# Reading an antibody's interface with ribosomal protein uL13

The starting design is an antibody Fv that sits against a largely helical face of large ribosomal subunit protein uL13 from the Parcubacteria group. All structures and binding outcomes here are computed predictions, and none comes from an experiment.

Target sequence: MDAKVHTIDAAGKSLGRVASHAAKILMGKTSVSYAPNVDSAPQVKIVNSKKLSVSERKRLGKRYTSYSGYPGGLKTESLSQLLAHKGESEALRRAVERMLPRNSLRKSRMKKLKIVS

Starting design: VH: DVQLQESGPSLVKPSQTLSLTCSVTGDSITNGFWSWIRKFPGNRLEYMGFVFAGGYADYNPSLKSRISITRDTSKNQYYLDLNSVTTEDTATYYCANMNLDYWGQGTLVTVSA VL: DIVLTQSPATLSVTPGNSVSLSCRASQSVSSYLHWYQQKSHESPRLLIKYASSLESGIPSRFSGSGSGTDFTLSINSVETEDFGMYFCQQSYDIISTFGGGTKLEIK

In silico complex, binder last:
Amino acid sequence: MDAKVHTIDAAGKSLGRVASHAAKILMGKTSVSYAPNVDSAPQVKIVNSKKLSVSERKRLGKRYTSYSGYPGGLKTESLSQLLAHKGESEALRRAVERMLPRNSLRKSRMKKLKIVS
Amino acid sequence: DVQLQESGPSLVKPSQTLSLTCSVTGDSITNGFWSWIRKFPGNRLEYMGFVFAGGYADYNPSLKSRISITRDTSKNQYYLDLNSVTTEDTATYYCANMNLDYWGQGTLVTVSA
Amino acid sequence: DIVLTQSPATLSVTPGNSVSLSCRASQSVSSYLHWYQQKSHESPRLLIKYASSLESGIPSRFSGSGSGTDFTLSINSVETEDFGMYFCQQSYDIISTFGGGTKLEIK
Repeated sequence: MDAKVHTIDAAGKSLGRVASHAAKILMGKTSVSYAPNVDSAPQVKIVNSKKLSVSERKRLGKRYTSYSGYPGGLKTESLSQLLAHKGESEALRRAVERMLPRNSLRKSRMKKLKIVS
Repeated sequence: DVQLQESGPSLVKPSQTLSLTCSVTGDSITNGFWSWIRKFPGNRLEYMGFVFAGGYADYNPSLKSRISITRDTSKNQYYLDLNSVTTEDTATYYCANMNLDYWGQGTLVTVSA
Repeated sequence: DIVLTQSPATLSVTPGNSVSLSCRASQSVSSYLHWYQQKSHESPRLLIKYASSLESGIPSRFSGSGSGTDFTLSINSVETEDFGMYFCQQSYDIISTFGGGTKLEIK
């Protein structure tokens, strides 16, 4: 029996390690034993997201970019700012998304990711 | 088809750094993550670690602070550096793609005084 | 780390007979278990991915089964080209591990 959900415990782990583990699982190949239109890739659930290691988050030094749609609208915020504004769940989600190939599967793979505190 | 090729020295002295290059053709190393694996005498395989295109890497705990895996997306290459080698690091070194379905030919590295 | 134990270490078989190779994980790896063949002086060759999915270009005499902790690679009607080393590999954990291998040799 295949488990449909792969659980990753974030407690005490760095943002990068948790995100890369999730990304590796989400990039798994679809089983050919299913119907062609059935996505058999597992869902990924990250638990204990509020227990991420603080020092690892600071070490990454990551900048997060968003676009406002106006002239000069490219915006950047630090990981510290992102955590303050949006929390660990959004920081993890963005980290995973950046690790996935930028192709047509990216959105569907991100839909298989769930993050809980 | 994806092709991977290892290059680097075949002989390294103890305490030195082992440095290898993997050159990739037929795919961009910005797709997924890329691995280093080694095979010891006696046919034991060890997964060493991986790197994503953005530079994030993670490693086998047995190698801890001795290992670094980096990449250069403009050259479509990624690299292994293994510091402070001993004779126990004598092995055939392979680079491989994320699904481990494409492997390089392997390069034997001997660590000897 | 997740330990993969392969048995037997060596398996002697007459061509035309069928064999089964075992891989047992120290903890569940779900279906994230893959099988490789390695012949002398060659790189490993992926045979079976995700426990039971046959890799493109691999003969149908190879098959895989199992989930969780117990996995089997089966070779129906072994051919002389099949002799060599066989390894299992788990990709459940962030860092993969390999089994110790089974040598398939001519009886």

Binder residues carry the prefix VH or VL, and numbering runs sequentially along each chain, without an antibody numbering scheme.

VH F33, F50, F52, Y56 and M98 together cover a patch formed by target G16, S20, A23, K24, M27 and M99, while VH D58 forms a salt bridge with target R17. Alongside, VL Y32, Y92 and I94 meet target H6, R17, H21, K24 and I25. VL K49 and Y50 lie against the target loop around K29.

## The VL loops and the target's histidines

VL Y92N is predicted to impair recognition of the target. True?

True, and severely. In the starting design, the first baseline, this CDR-L3 tyrosine rests against target H6 and hydrogen-bonds through its backbone to target H21. With asparagine, no reliable binding pose emerges. A small amide probably cannot replace the broad surface that a ring offers histidine.

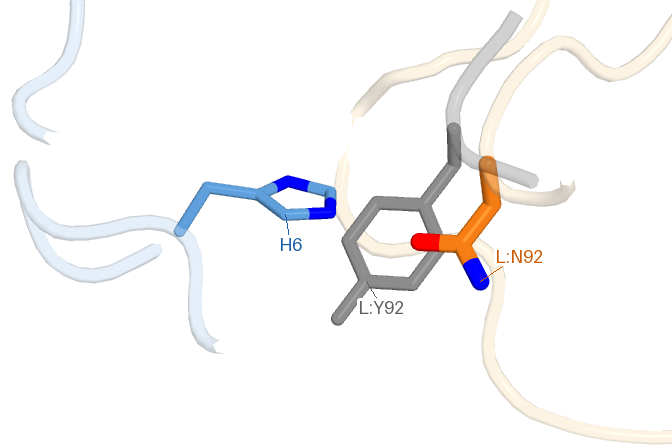
VL Y92N is shown beside target H6, with the old side chain in gray, the new one in orange and the target in blue. Throughout, dashed lines are the polar contacts of just the one model drawn; the discussion ignores those that don't recur across predictions.

Would VL Y92T hurt the binder's modelled grip on the target?

Yes, predicted binding is far weaker, and the Fv again has no dependable placement. Threonine still has the backbone atoms that could bond to target H21, so the loss seems to trace to the side chain, which is short and branched. Tyrosine stays.

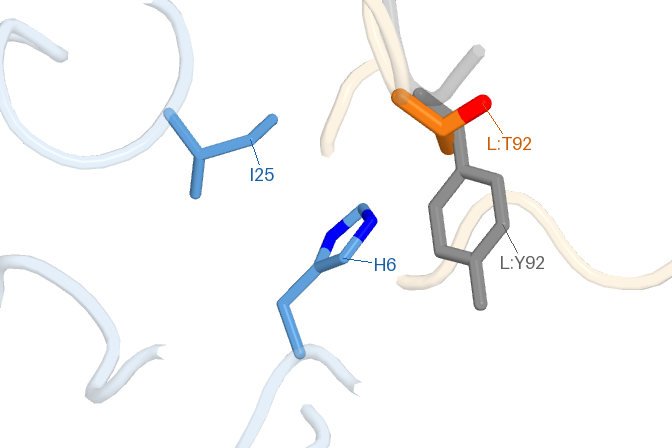
VL Y92T is overlaid on the baseline pose, near target H6 and I25.

Where does VL S53N/D93N land relative to the baseline?

Far below it in predicted binding. VL S53, in CDR-L2, grazes target S31 and V32, whereas asparagine makes no lasting contact. In CDR-L3, VL D93 only brushes target H21 and K24, and its replacement gains a backbone hydrogen bond to K24. Elsewhere, VH F52 loses its packing against target K24, as does VL Y50 against target G28. Those losses may outweigh the new bond, though neither swap can be singled out.

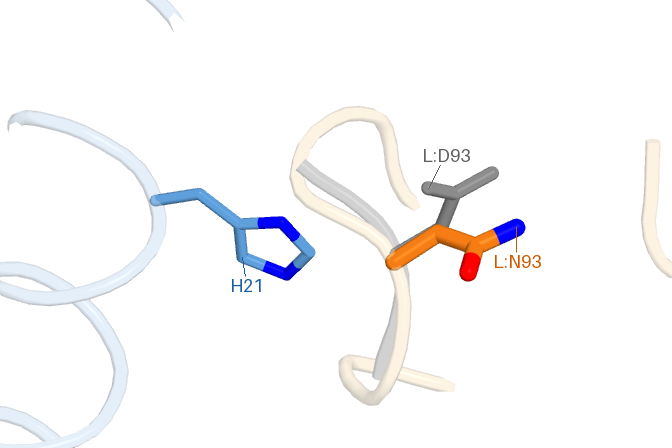
VL D93N is shown with target H21.

## The VH loops and their surroundings

Does VH F52P with VL S30K compromise recognition of the target?

Yes, predicted recognition suffers greatly, and no convincing pose is found. VH F52, in CDR-H2, lies at the heart of the interface against target S20, A23, K24, M27 and M99. Proline removes that aromatic surface and constrains the backbone. VL S30, in CDR-L1, has no stable contact to lose, which makes the proline the likelier cause without clearing the lysine.

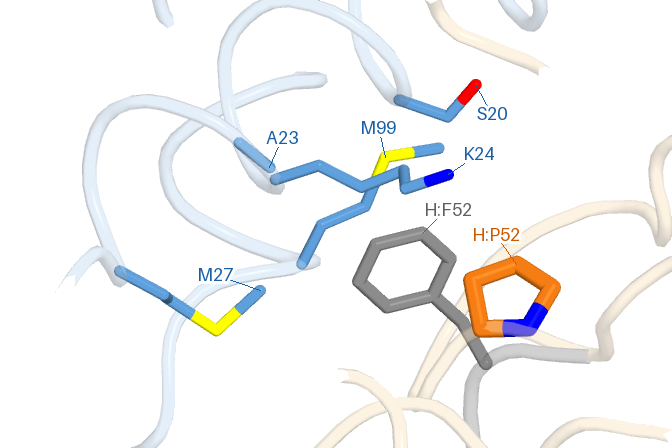
VH F52P is superimposed on the baseline pose among target S20, A23, K24, M27 and M99.

Is it true that VH F52Y/Y56W would impair recognition?

It is: predicted binding falls, although both positions remain aromatic. VH Y52 hydrogen-bonds to the backbone of target R98 and M99, but keeps only M99 from the phenylalanine's packing partners. VH W56 still covers target G16 and S20, yet gives up the tyrosine's contact with M99 and its hydrogen bond to the R17 backbone. New packing appears between VH N31 and target P101, VH F33 and target A23, and VH M98 and target K24. Apparently these gains do not repay the loss of the original fit.

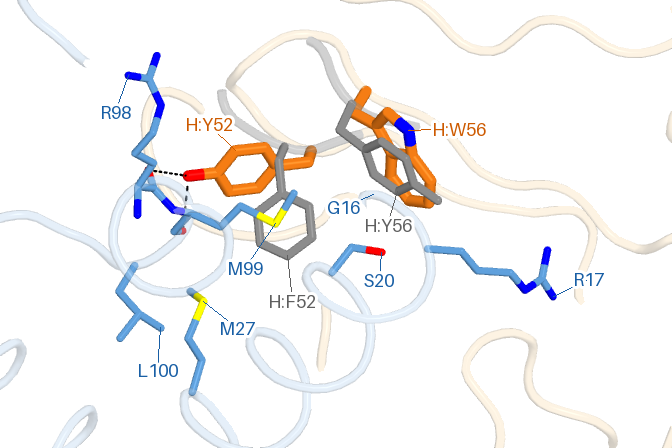
VH F52Y/Y56W is shown with target G16, R17, S20, M27, R98, M99 and L100.

Would VH D101Y loosen the binder's hold on the target?

Yes, the predicted hold is much weaker. This CDR-H3 aspartate only skims target K29, yet with tyrosine the complex has no trustworthy arrangement. Losing a negative charge near lysine could matter, as could the added bulk, but so faint a contact does not explain the size of the drop.

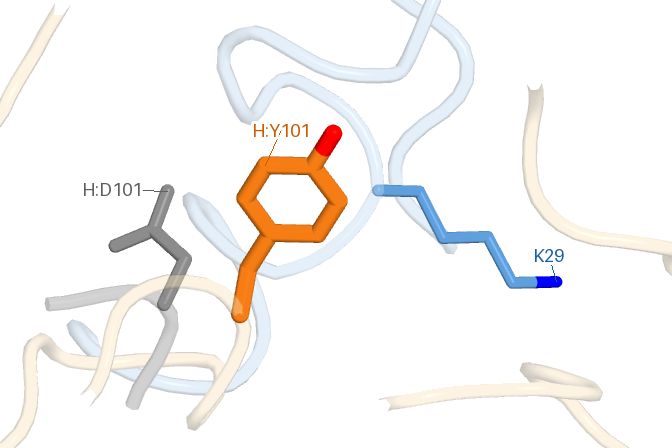
VH D101Y is shown next to target K29.

Where does VH G54N fall against the baseline?

Above it, with better predicted binding. The CDR-H2 glycine has no persistent target contact, and asparagine just reaches target M99. It may extend the edge of the patch or influence the loop's shape, though that light touch hardly settles the reason. VH G54N is carried forward into the new baseline.

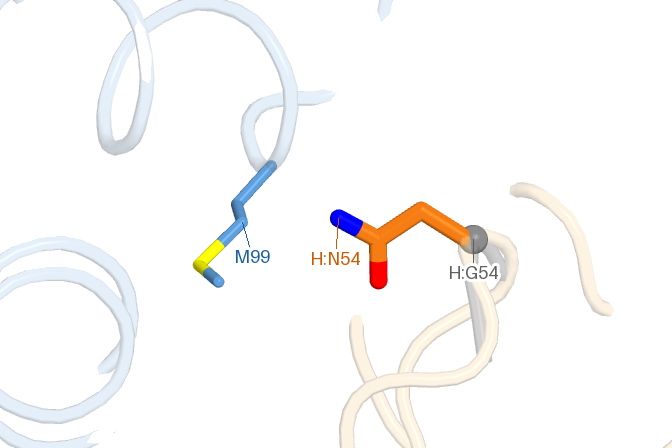
VH G54N is shown next to target M99.

Does pairing VH Y56G with VL S31R compromise recognition?

Yes, heavily, according to the prediction, which yields no settled pose. In this baseline VH Y56 lies against target G16, R17, S20 and M99 and hydrogen-bonds to the R17 backbone. Glycine leaves no side chain for either job. The CDR-L1 swap puts a positive charge where VL S31 grazes target K29, so repulsion may contribute too.

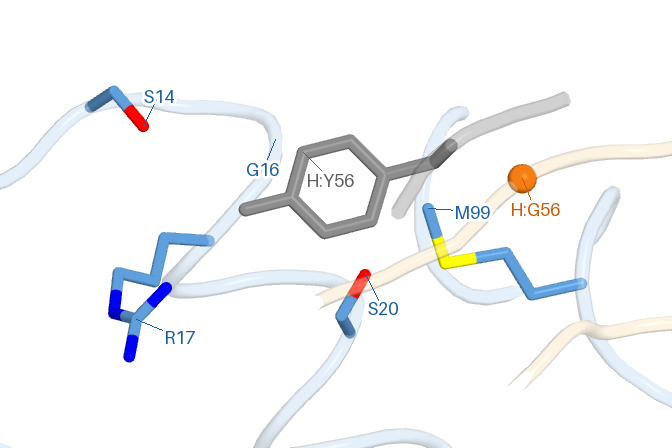
VH Y56G is shown with target S14, G16, R17, S20 and M99.

## CDR-H2 and CDR-L3 along the target helix

VH F52M with VL I94W would impair modelled recognition. True or false?

True, by a wide margin, and the candidate cannot be placed with confidence. Methionine is hydrophobic but lacks the flat, rigid face of VH F52. VL I94, in CDR-L3, fits against target R17 and H21 with a backbone hydrogen bond to K24, and tryptophan may be too large so close to the helix. Either swap could be responsible.

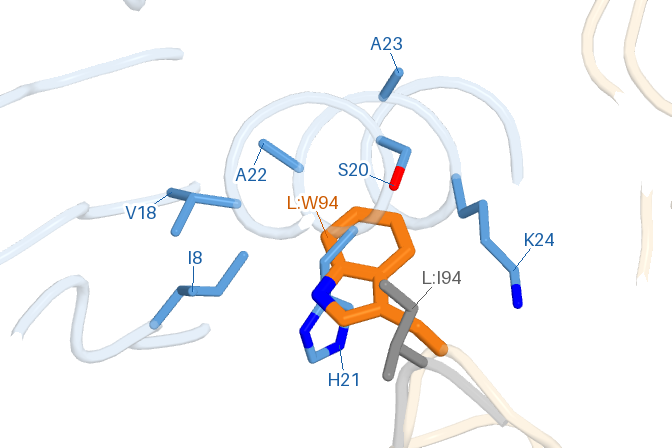
VL I94W is overlaid on the baseline pose, with target I8, V18 and S20 through K24.

Would VH F52Y with VL Y92R hurt the binder's grip?

Yes, binding is expected to weaken sharply, with no reliable pose. The VH swap adds a hydroxyl where phenylalanine meets a largely nonpolar surface that includes target A23, M27 and M99. The VL swap trades the ring against target H6 for a flexible, charged chain. Both plausibly disturb packing, and their effects cannot be separated.

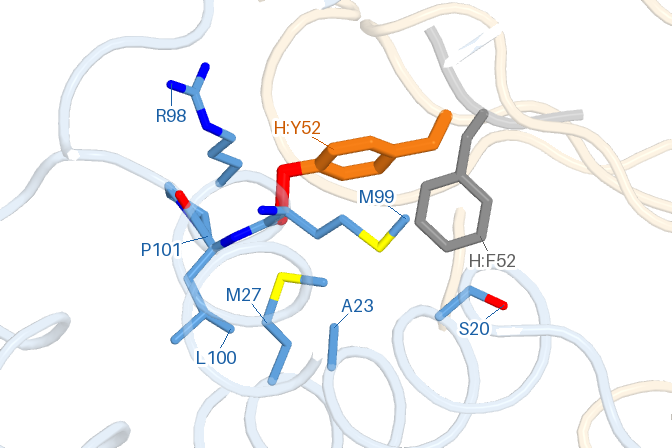
VH F52Y is shown among target S20, A23, M27 and R98 through P101.

Where does VH Y56P stand relative to the baseline?

Far beneath it in the prediction, with no clear way of docking. Proline can neither spread across target G16, R17, S20 and M99 as tyrosine does nor offer a hydroxyl to the R17 backbone. It may also distort CDR-H2.

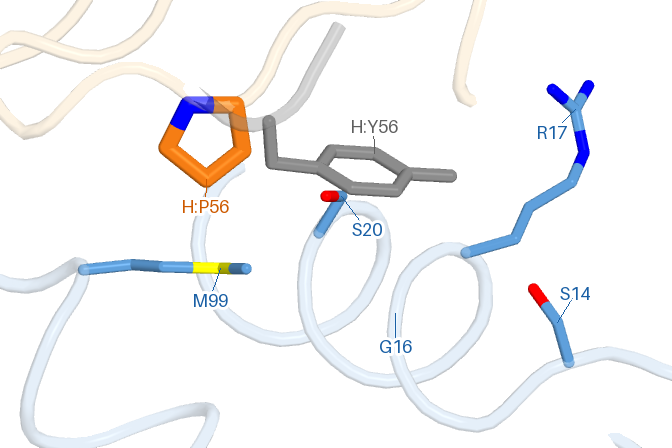
VH Y56P is shown beside target S14, G16, R17, S20 and M99.

Does VH A53P with VL I94V compromise recognition of the target?

No, predicted recognition improves. VL V94 is slightly smaller than isoleucine but preserves the packing against target R17 and H21 and the backbone hydrogen bond to K24. VH position 53 has no sustained target contact as either alanine or proline. Proline might steady CDR-H2, or valine might fit more comfortably, but the unchanged contacts do not reveal which swap helps. Both join VH G54N in the baseline.

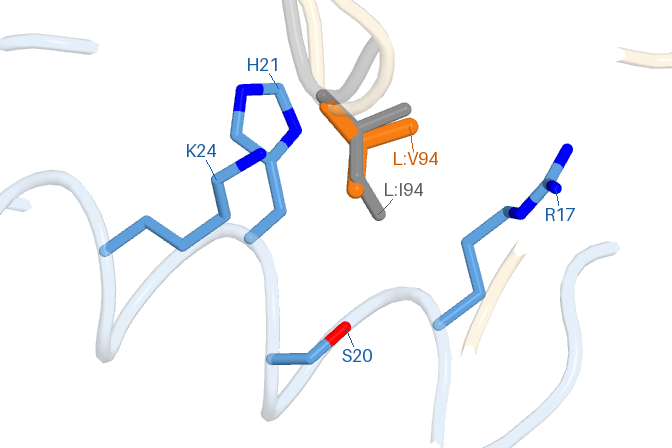
VL I94V is shown against target R17, S20, H21 and K24.

## Around target R17, S20 and H6

VH F50L/Y59G is expected to impair recognition. Is that so?

It is, and the predicted loss is large, leaving no credible pose. VH F50, in CDR-H2, presses against target S20 and K24, and leucine may cover them less well than a ring does. VH Y59 scarcely reaches target R17, but glycine there could loosen the backbone next to the salt bridge made by VH D58. The share of each swap is unknown.

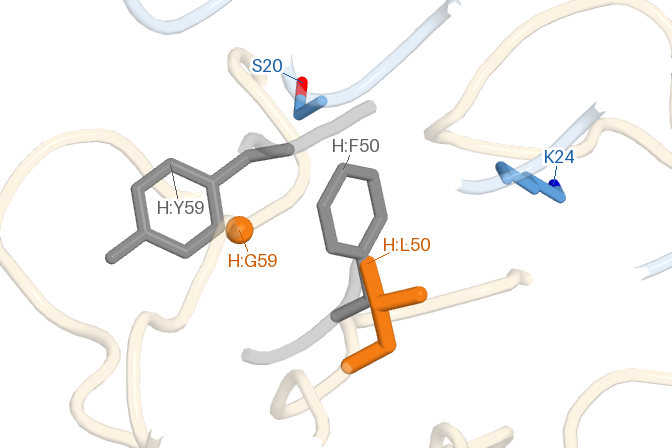
VH F50L/Y59G is shown with target S20 and K24.

Would VH D58Q with VL Y32D weaken the binder's hold?

Yes, computed binding declines. In CDR-H2, VH Q58 exchanges the salt bridge to target R17 for packing against R17 and S20 and a hydrogen bond to S20. In CDR-L1, VL Y32 rests on target H6 and I25, while aspartate merely brushes H6. The Fv shifts, VL D93 gains a backbone hydrogen bond to target K24, and VH F50 stops packing against target S20. The new contacts seem a poor trade for a charge pair and a ring together.

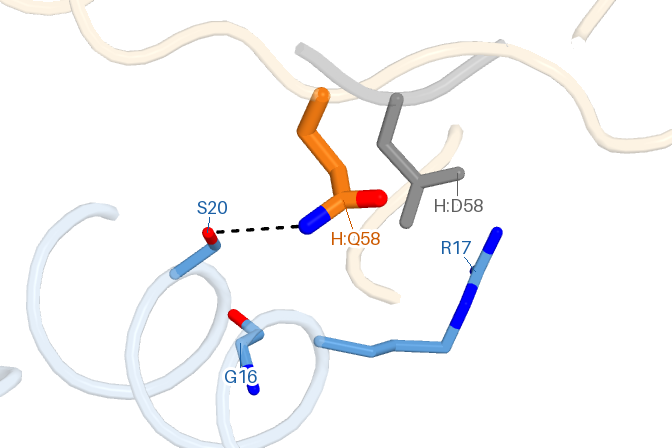
VH D58Q is shown near target G16, R17 and S20.

Where does VH F50E with VL Y92F land against the baseline?

Far below it in predicted binding, without a dependable pose. Glutamate might look like a partner for target K24, but VH F50 provides packing there, and burying a charge is costly. VL Y92F keeps a ring for target H6 and removes only the hydroxyl. It looks the milder swap, but this candidate cannot show that it is harmless.

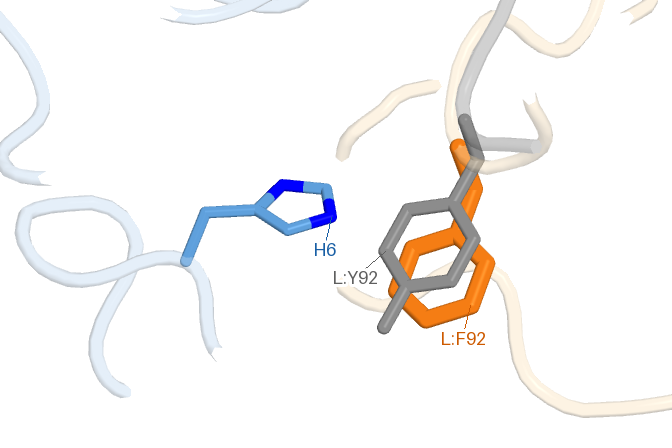
VL Y92F is shown beside target H6.

Does VH Y59K with VL Y92L compromise recognition?

Yes, modelled recognition drops steeply and the Fv's placement becomes uncertain. Lysine brings positive charge to a position that lightly touches target R17, which could repel it. Leucine offers target H6 a hydrophobic surface but no aromatic face. The result agrees with the earlier losses at VL Y92, although the lysine may share the blame.

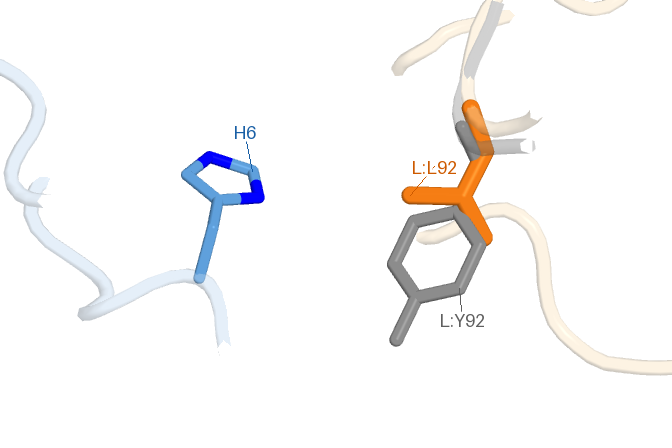
VL Y92L is shown with target H6.

VH Y56F would impair predicted recognition. True?

True, and greatly, although only a hydroxyl is removed. Phenylalanine still lies against target G16 and M99, but the hydrogen bond to the R17 backbone and the packing against S20 disappear, and the pose moves. Because this swap comes alone, it suggests that the hydroxyl holds the ring, and perhaps the whole Fv, in position.

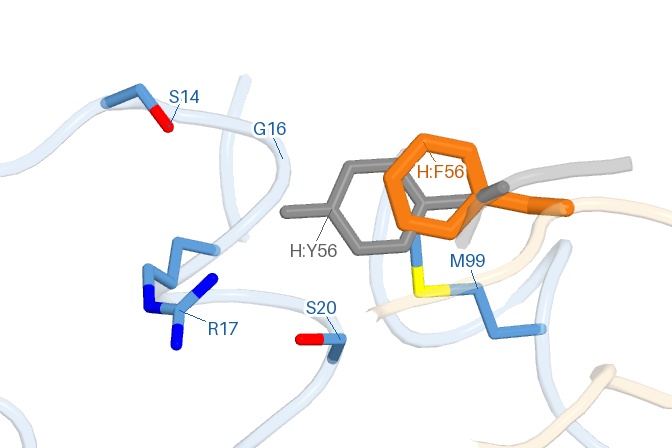
VH Y56F is shown among target S14, G16, R17, S20 and M99.

Would VH G32F with VL Y32E hurt the binder's grip?

Yes, binding is predicted to weaken. In CDR-H1, VH G32 skims target M27 and P101, and phenylalanine only skims M27 despite its size. VL E32 forms a hydrogen bond to target H6 but gives up the tyrosine's packing against H6 and I25. As with aspartate, an acid may be a poor substitute for this ring, though neither is tested alone.

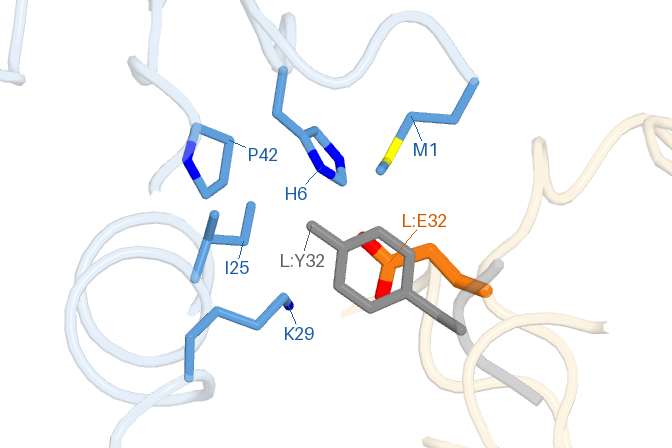
VL Y32E is shown with target M1, H6, I25, K29 and P42.

## The whole interface

The best design carries VH A53P/G54N and VL I94V. Its predicted binding is far better than that of the starting design, and its modelled interface is moderately confident.

Final design: VH: DVQLQESGPSLVKPSQTLSLTCSVTGDSITNGFWSWIRKFPGNRLEYMGFVFPNGYADYNPSLKSRISITRDTSKNQYYLDLNSVTTEDTATYYCANMNLDYWGQGTLVTVSA VL: DIVLTQSPATLSVTPGNSVSLSCRASQSVSSYLHWYQQKSHESPRLLIKYASSLESGIPSRFSGSGSGTDFTLSINSVETEDFGMYFCQQSYDVISTFGGGTKLEIK

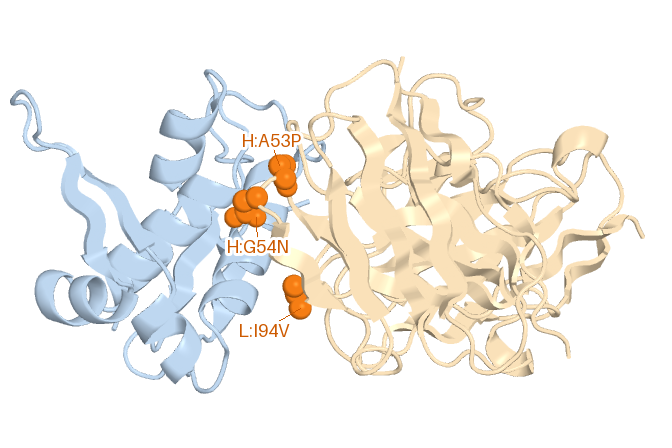
The final complex is shown with the target in pale blue, the binder in pale orange and the side chains that differ from the start as orange spheres.

The predictions favor an aromatic core, with phenylalanines at VH 33, 50 and 52 covering target S20, A23, K24, M27 and M99, helped by VH M98. Of these binder positions, VH 33 and 98 are never varied, and VH 50 and 52 change only in pairs of swaps. The clearest preferences are for tyrosine at VH 56, whose hydroxyl reaches the target R17 backbone, and tyrosine at VL 92, against target H6.

Around that core, the favored design keeps aspartate at VH 58 for target R17, a ring at VL 32 for target H6 and I25, and a compact hydrophobic side chain at VL 94. At the rim, VL Y50 and S53 hydrogen-bond to target K29 and S31, respectively.

The predictions disfavor candidates that replace the contacting rings with small, charged or proline residues, or that put bulky rings at VL 94 or VH 101. A new hydrogen bond does not rescue a candidate here when established packing is lost. The predicted gains come from modest swaps in and beside the interface that leave its aromatic contacts in place.